# Antibody mutations against a Glutamicibacter helicase associated domain-containing protein

The site on this helicase associated domain-containing protein from Glutamicibacter posed a problem of mixed chemistry. Its helices and an adjoining loop set charged and polar groups beside aromatic and aliphatic ones, so an antibody Fv had to cover greasy surface without burying unpartnered charges.

Target sequence: MAQWVALQRNAYRKGGMSAAKIVLLDQLQGWKVDVAQQRRDGHWRNMLNAVSAYVASTGQMPRYKTYATEHEHRLGVWLHHQHQARTENTLLSWRLAALNEAAPGWRSRS

Starting Fv: VH: EVKLQESGPSLVKPSQTLSLTCSVTGDSVAEGDWSWIRQFPGNRLEYMGFVNHKGNTYYNPSLKSRISITRDTSKNQYYLDLNSVTTEDTAVYYCANLLDDYWGQGTTVTVSS VL: DIELTQSPATLSVTPGNSVSISCRASQSLEDEYGEQFLFWYQQKSHESPRLLIKYAETLNSGIPSRFSGSGSGTDFTLSINSVETEDLAVYFCQQDSSRLRTFGGGTKLEIK

In silico complex, binder last:
Amino acid sequence: MAQWVALQRNAYRKGGMSAAKIVLLDQLQGWKVDVAQQRRDGHWRNMLNAVSAYVASTGQMPRYKTYATEHEHRLGVWLHHQHQARTENTLLSWRLAALNEAAPGWRSRS
Amino acid sequence: EVKLQESGPSLVKPSQTLSLTCSVTGDSVAEGDWSWIRQFPGNRLEYMGFVNHKGNTYYNPSLKSRISITRDTSKNQYYLDLNSVTTEDTAVYYCANLLDDYWGQGTTVTVSS
Amino acid sequence: DIELTQSPATLSVTPGNSVSISCRASQSLEDEYGEQFLFWYQQKSHESPRLLIKYAETLNSGIPSRFSGSGSGTDFTLSINSVETEDLAVYFCQQDSSRLRTFGGGTKLEIK
């Protein structure tokens, strides 16, 4: 059941679902809510908040190659992956905007 | 382009020390975490340990004090020494940087009389 | 040590069909921020492992989109949609939740 609903949700999101099927699925309360995606987005924001707090407390971006602490390393690795995603043009636009706002200067080459 | 290349003996006798070198080009061993990983016959992978940018190390407890990982930043190399080997140490040995997804081609080491 | 149990050990599939590979961890791989420290590798015969999926679900650079990952906590899945003959390999999950990284036992994908 849960796996089948997730497949329908993906089809709906991609625009490949008939109007008749949408009407039938709308009888299931909350079928359009992607709980898994909401959780993943929330976790992403938690990491961004942690990076922002690190910069506020230390005055510099966390480093992944020459980290001083395991905490800095963890944040630096995450930030590096966002930079890779931006370079490969796979970073979601809302995430790019959130990074630019909460961690200005994050895009400098490391 | 970053390349990692293992080198060392392909045959080691029991009780001897296995010594391997990882030569790195295109990136610096002075930065990041540099690992050794081995693959036994039958495909099982075992993480052995790493050396980091400070020269500090982490070792798999199952290898206890038999293992030593060191580096030479002037040669851009890092090394594995595994003491007192037995036939159970026969494996393919890889050098790797997991975070940046760099793997060597692997070198087969057989421990046999 | 965090144990990773993969299933099945071997899969046979006709090209064009889809498969799923399971990885179960002996303890949660989720950290305090909700990131899942589970990675998937592909290893073809006589090659070193190739990273496919990072952090349970993130496709590594250059990996075809027919590969996907899902799961959280202790239960993870690698999916290959529309398997191609070049996908013949052994697939491993790997955790990085602790400094002692561990790997699953591997799943051999055979092409019919």

All structures and shifts in binding were computed, and none was checked by experiment. Numbering is sequential along each chain. Antibody residues are labelled VH or VL, and unlabelled residues belong to the target.

1. The VH mutation D to N at position 100, in CDR-H3, scored below the starting design. The aspartate had rested against Y64, whereas asparagine only grazed Y64, H80 and Q84. Their shapes are similar, so the charge probably mattered, perhaps because K65 lay nearby.

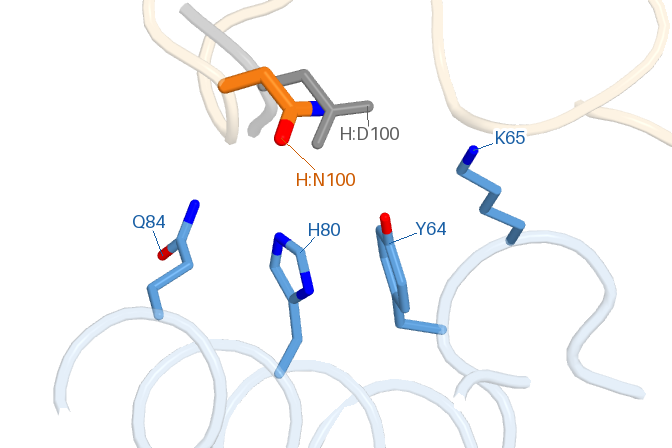
VH D to N at position 100 near Y64, K65, H80 and Q84, with the old side chain gray, the new orange and target residues blue. Here and below, any dashes link polar atoms that lie close in one sampled model; the text follows the consensus of the predictions, so the two can differ.

2. Changing E to Q at position 35 of VL, in CDR-L1, left predicted affinity about the same and was not kept. Glutamine fitted more closely against M47, while VL Y33 replaced VL F37 against R74, apparently an even exchange.

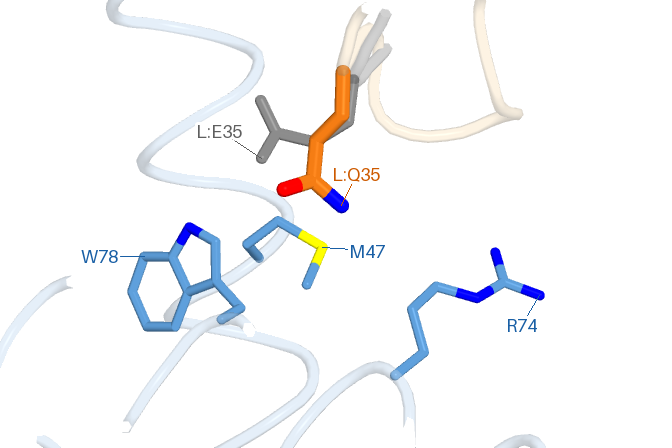
VL E to Q at position 35, with M47, R74 and W78.

3. Two VH mutations, N to I at position 52 (CDR-H2) and L to G at position 99 (CDR-H3), were predicted to destabilize the complex greatly. VH position 52 stayed marginal to Y67, but glycine gave up leucine's contact with V77. Lost hydrophobic packing plausibly outweighed the polar contacts gained elsewhere, although neither mutation was tested alone.

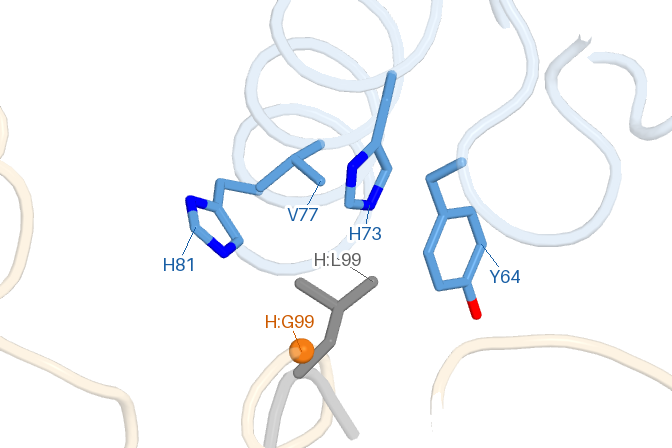
VH L to G at position 99, with Y64, H73, V77 and H81.

4. In VL CDR-L1, E to I at position 30 with Y to K at position 33 was expected to reduce affinity. The antibody adopted a different pose. Tyrosine had lain against N46, M47 and A50, whereas lysine paired with E72 and sat close to the like-charged R63. Isoleucine lost glutamate's faint contact with H43.

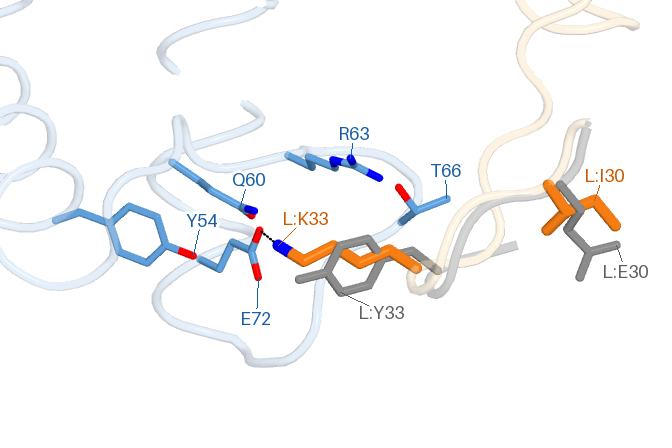
VL E to I at position 30 and Y to K at position 33 near R63, T66 and E72, with the old binder overlaid on the new pose.

5. VH D to N at position 27, in CDR-H1, scored far below the current lead, still the starting design. The neutral amide could not keep the salt bridge to K65. The pose also shifted, and VH K54 lost its hydrogen bond to the A68 backbone, so the cost may have extended beyond one charge pair.

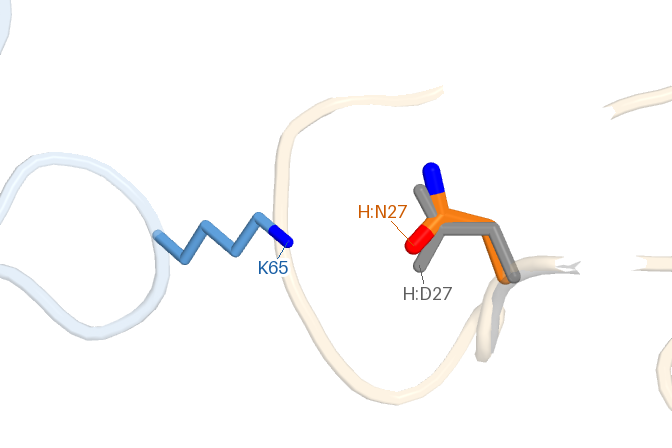
VH D to N at position 27, with K65.

6. Combining N to V at position 52 and K to L at position 54, in VH CDR-H2, was expected to give a much weaker binder. Valine, like asparagine, hardly reached Y67, and leucine lost the bond to the A68 backbone. The pose moved and VL D31 parted from R74, suggesting that the disturbance spread across both chains.

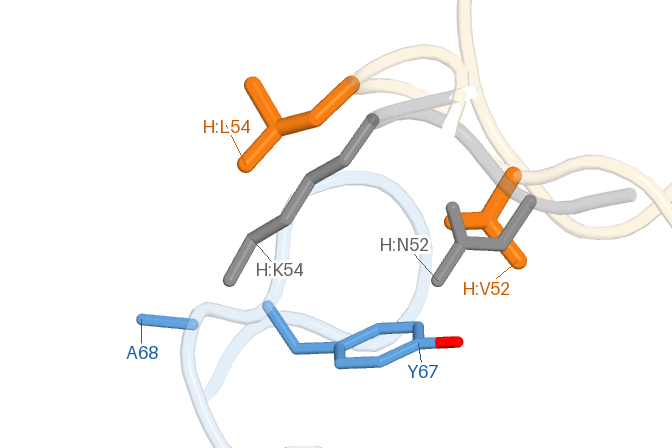
VH N to V at position 52 and K to L at position 54, with Y67 and A68.

7. VH L to V at position 99 with VL E to Q at position 35 scored above the starting design and became the current lead. Valine kept the V77 contact and added Y64, while glutamine again settled against M47. Because the glutamine alone had made little difference in step 2, the compact, branched valine probably supplied the gain.

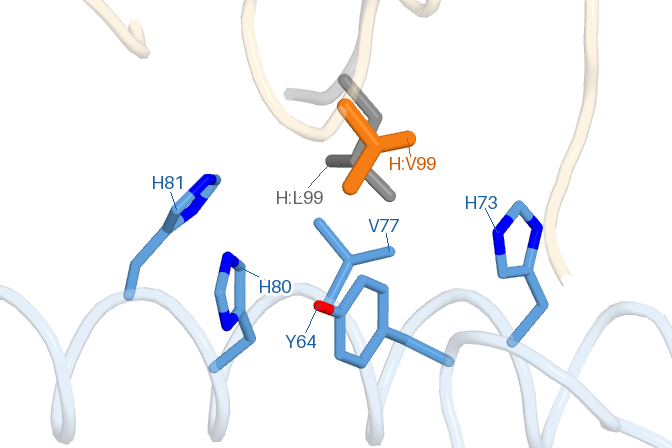
VH L to V at position 99, with Y64, V77 and neighbouring histidines.

8. In VL, F to W at position 37 (CDR-L1) and D to Y at position 96 (CDR-L3) were together predicted to stabilize the complex, and both were kept. The larger tryptophan ring reached V77 as well as R74. VL position 96, previously barely in contact, made a backbone hydrogen bond to R74. Broad rings can suit arginine's long, flat-ended side chain, but the two contributions could not be separated.

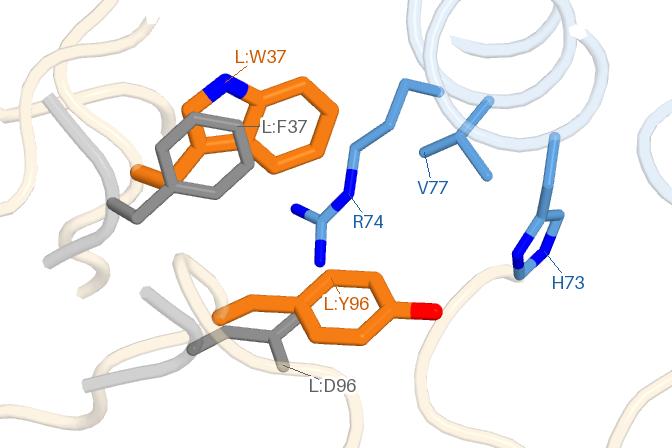
VL F to W at position 37 and D to Y at position 96, with H73, R74 and V77.

9. VL Y to R at position 55, in CDR-L2, was expected to enhance affinity and was carried forward. Arginine preserved tyrosine's packing against W78 and H81 and its hydrogen bond to H81, so local contacts did not explain the gain. New hydrogen bonds elsewhere, including VL K54 to Q84 and VL Y33 to H71, may have contributed.

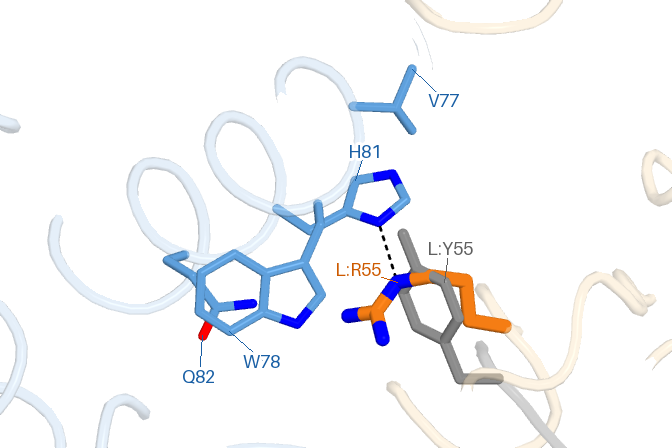
VL Y to R at position 55, with V77, W78, H81 and Q82.

10. With S to G at position 98 of VL, in CDR-L3, the design scored level with the current lead and was set aside. A backbone hydrogen bond replaced a glancing contact with R74, a gain perhaps offset by glycine's flexibility.

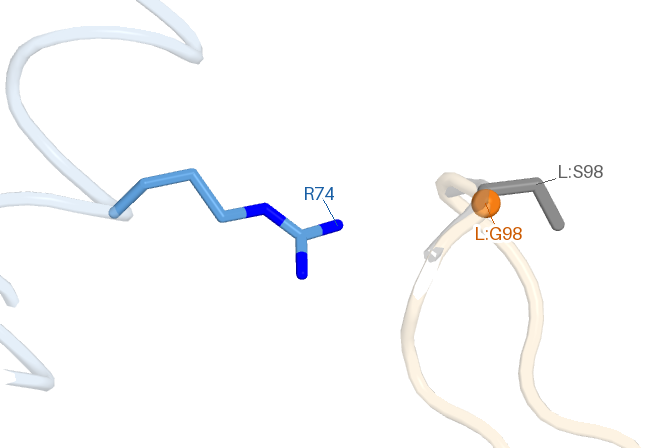
VL S to G at position 98, with R74.

11. VL E to N at position 57 (CDR-L2) plus S to T at position 98 left predicted stability essentially unchanged, and neither was retained. The glutamate's salt bridge to R40 disappeared, while threonine remained at the fringe of R74. Salt bridges can contribute little when water competes for both partners.

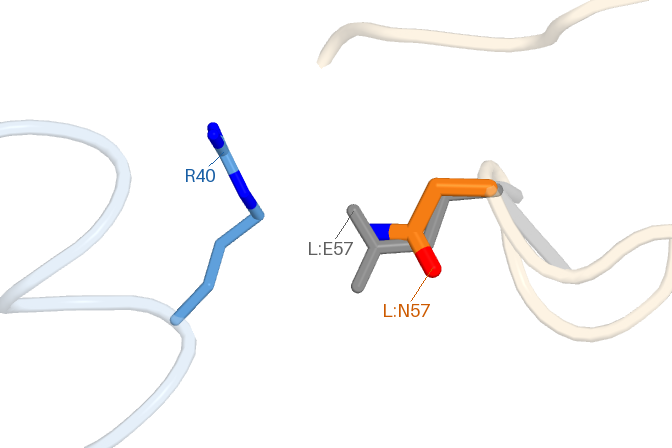
VL E to N at position 57, with R40.

12. VH D to S at position 27 with VL S to T at position 97 (CDR-L3) was expected to bind about as well as the current lead, which stayed. The K65 salt bridge and a backbone hydrogen bond to R74 were respectively lost. Read beside step 5, this suggested that the bridge itself was dispensable, at least in this design.

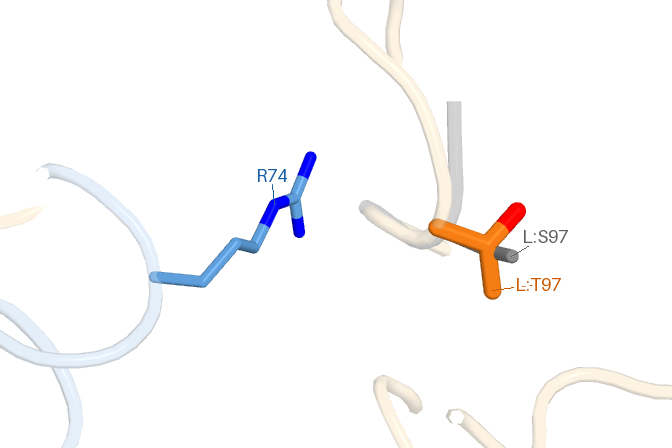
VL S to T at position 97, with R74.

13. Pairing VH E to Q at position 31 (CDR-H1) with VL S to D at position 97 made no clear difference to predicted affinity and was not adopted. Glutamine held K65 but released T66, and aspartate lost the backbone bond to R74. New contacts between VL S98 and E70 may have compensated.

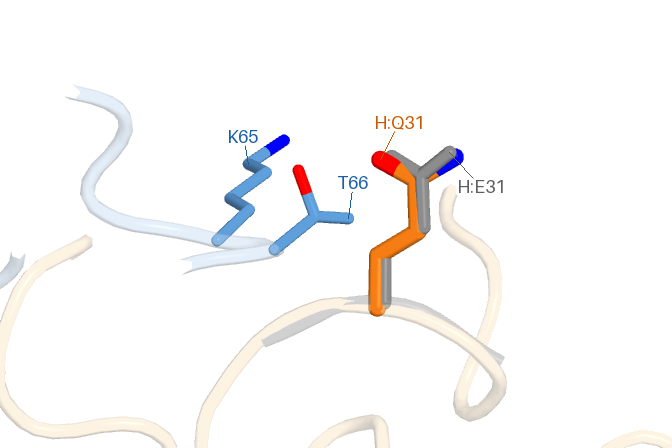
VH E to Q at position 31, with K65 and T66.

14. The VL mutations F to L at position 39 (CDR-L1) and K to D at position 54 (framework) were expected to reduce affinity sharply. Both original residues had pressed against H81. Leucine lost contact, and aspartate hydrogen-bonded to H81 but gave up lysine's bond to Q84. One polar contact seemed a poor substitute for enclosing the histidine ring.

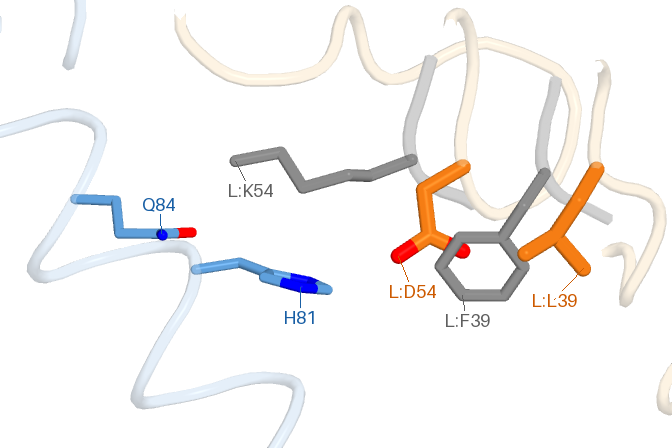
VL F to L at position 39 and K to D at position 54, with H81 and Q84.

15. In VH, G to E at position 32 (CDR-H1) with H to I at position 53 (CDR-H2) scored far below the current lead. Glutamate formed a salt bridge with K65, but VH D27 lost its own. Glycine's backbone bond to K65 also vanished, as did histidine's bonds to the K65 and Y67 backbone, which isoleucine's side chain cannot make. Added charge apparently could not replace this close fit.

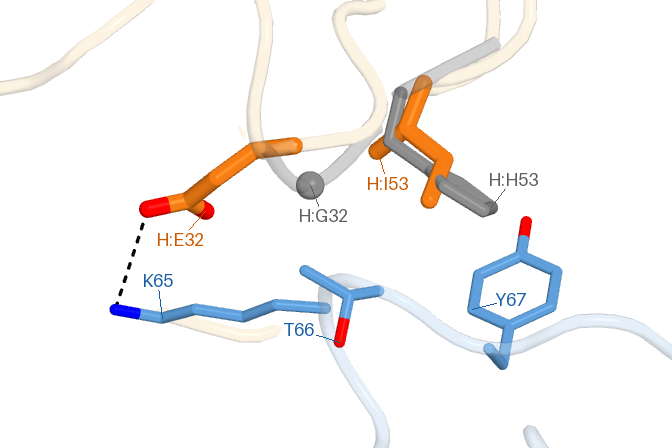
VH G to E at position 32 and H to I at position 53, with K65, T66 and Y67.

16. VL E to R at position 32, in CDR-L1, was predicted neither to stabilize nor to destabilize the complex and was dropped. Both side chains merely brushed H71, which probably explained the tolerance of reversed charge.

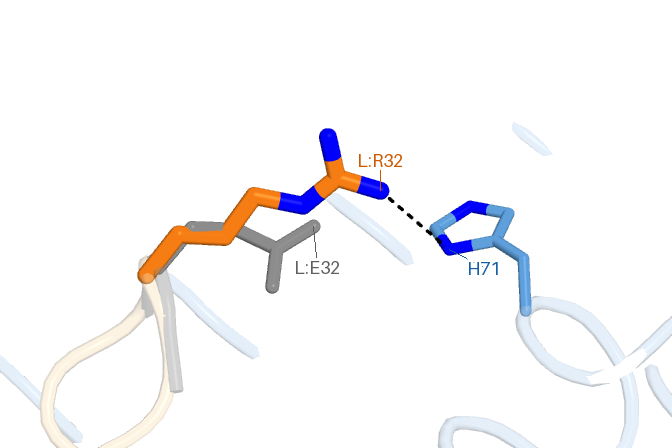
VL E to R at position 32, with H71.

17. A design with W to I at position 37 of VL was expected to be a weaker binder, so tryptophan stayed. Isoleucine held neither R74 nor V77, and a new salt bridge from VL E32 to R74 did not make up the difference. This single mutation supported the value of a broad ring here.

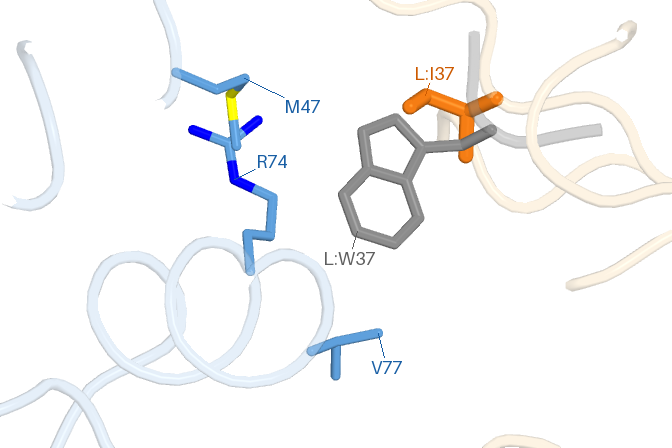
VL W to I at position 37, with M47, R74 and V77.

18. VH K to E at position 54 scored about even with the current lead and did not replace it. Lysine by then only skimmed Y67 and A68, and glutamate made no lasting contact, so there was seemingly little to lose.

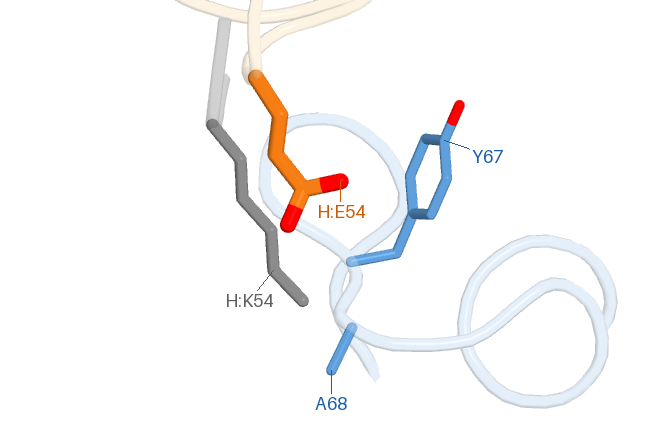
VH K to E at position 54, with Y67 and A68.

The best design came from step 9 and scored far above the start, with a confidently predicted interface. It carried VH V99 and VL Q35, W37, R55 and Y96.

Final Fv: VH: EVKLQESGPSLVKPSQTLSLTCSVTGDSVAEGDWSWIRQFPGNRLEYMGFVNHKGNTYYNPSLKSRISITRDTSKNQYYLDLNSVTTEDTAVYYCANLVDDYWGQGTTVTVSS VL: DIELTQSPATLSVTPGNSVSISCRASQSLEDEYGQQWLFWYQQKSHESPRLLIKRAETLNSGIPSRFSGSGSGTDFTLSINSVETEDLAVYFCQQYSSRLRTFGGGTKLEIK

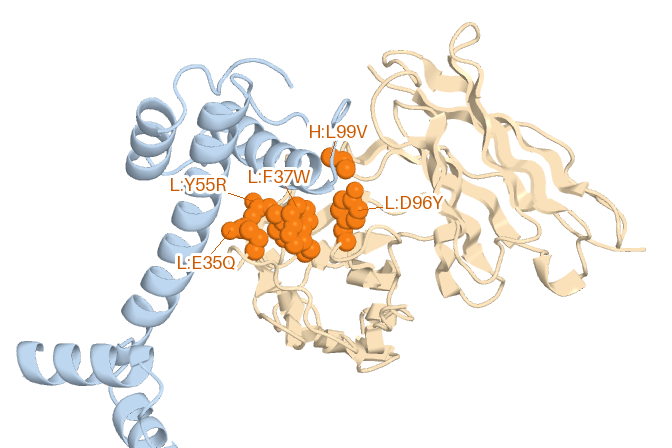
The final complex, with the target pale blue, the binder pale orange and side chains that differ from the start as orange spheres.

Overall, the predictions favored close packing on the target's helices: a compact hydrophobic side chain at VH 99 against Y64 and V77, and a large aromatic at VL 37 over R74 and V77. They preferred arginine to tyrosine at VL 55, beside W78 and H81. VL Y96, against H73 and R74, belonged to a favorable pair. Along the target's loop, they favored an acid at VH 100 and the backbone hydrogen bonds made by VH G32 and VH H53.

Paired mutations suggested preserving those last two residues, along with VL Y33 near M47 and VL F39 and VL K54 around H81. The changes to avoid were those predicted to strip packing, break the grip on the loop's backbone or move the pose, as asparagine at VH 27 did. Peripheral charges appeared negotiable, and an added salt bridge was no assurance of better predicted affinity.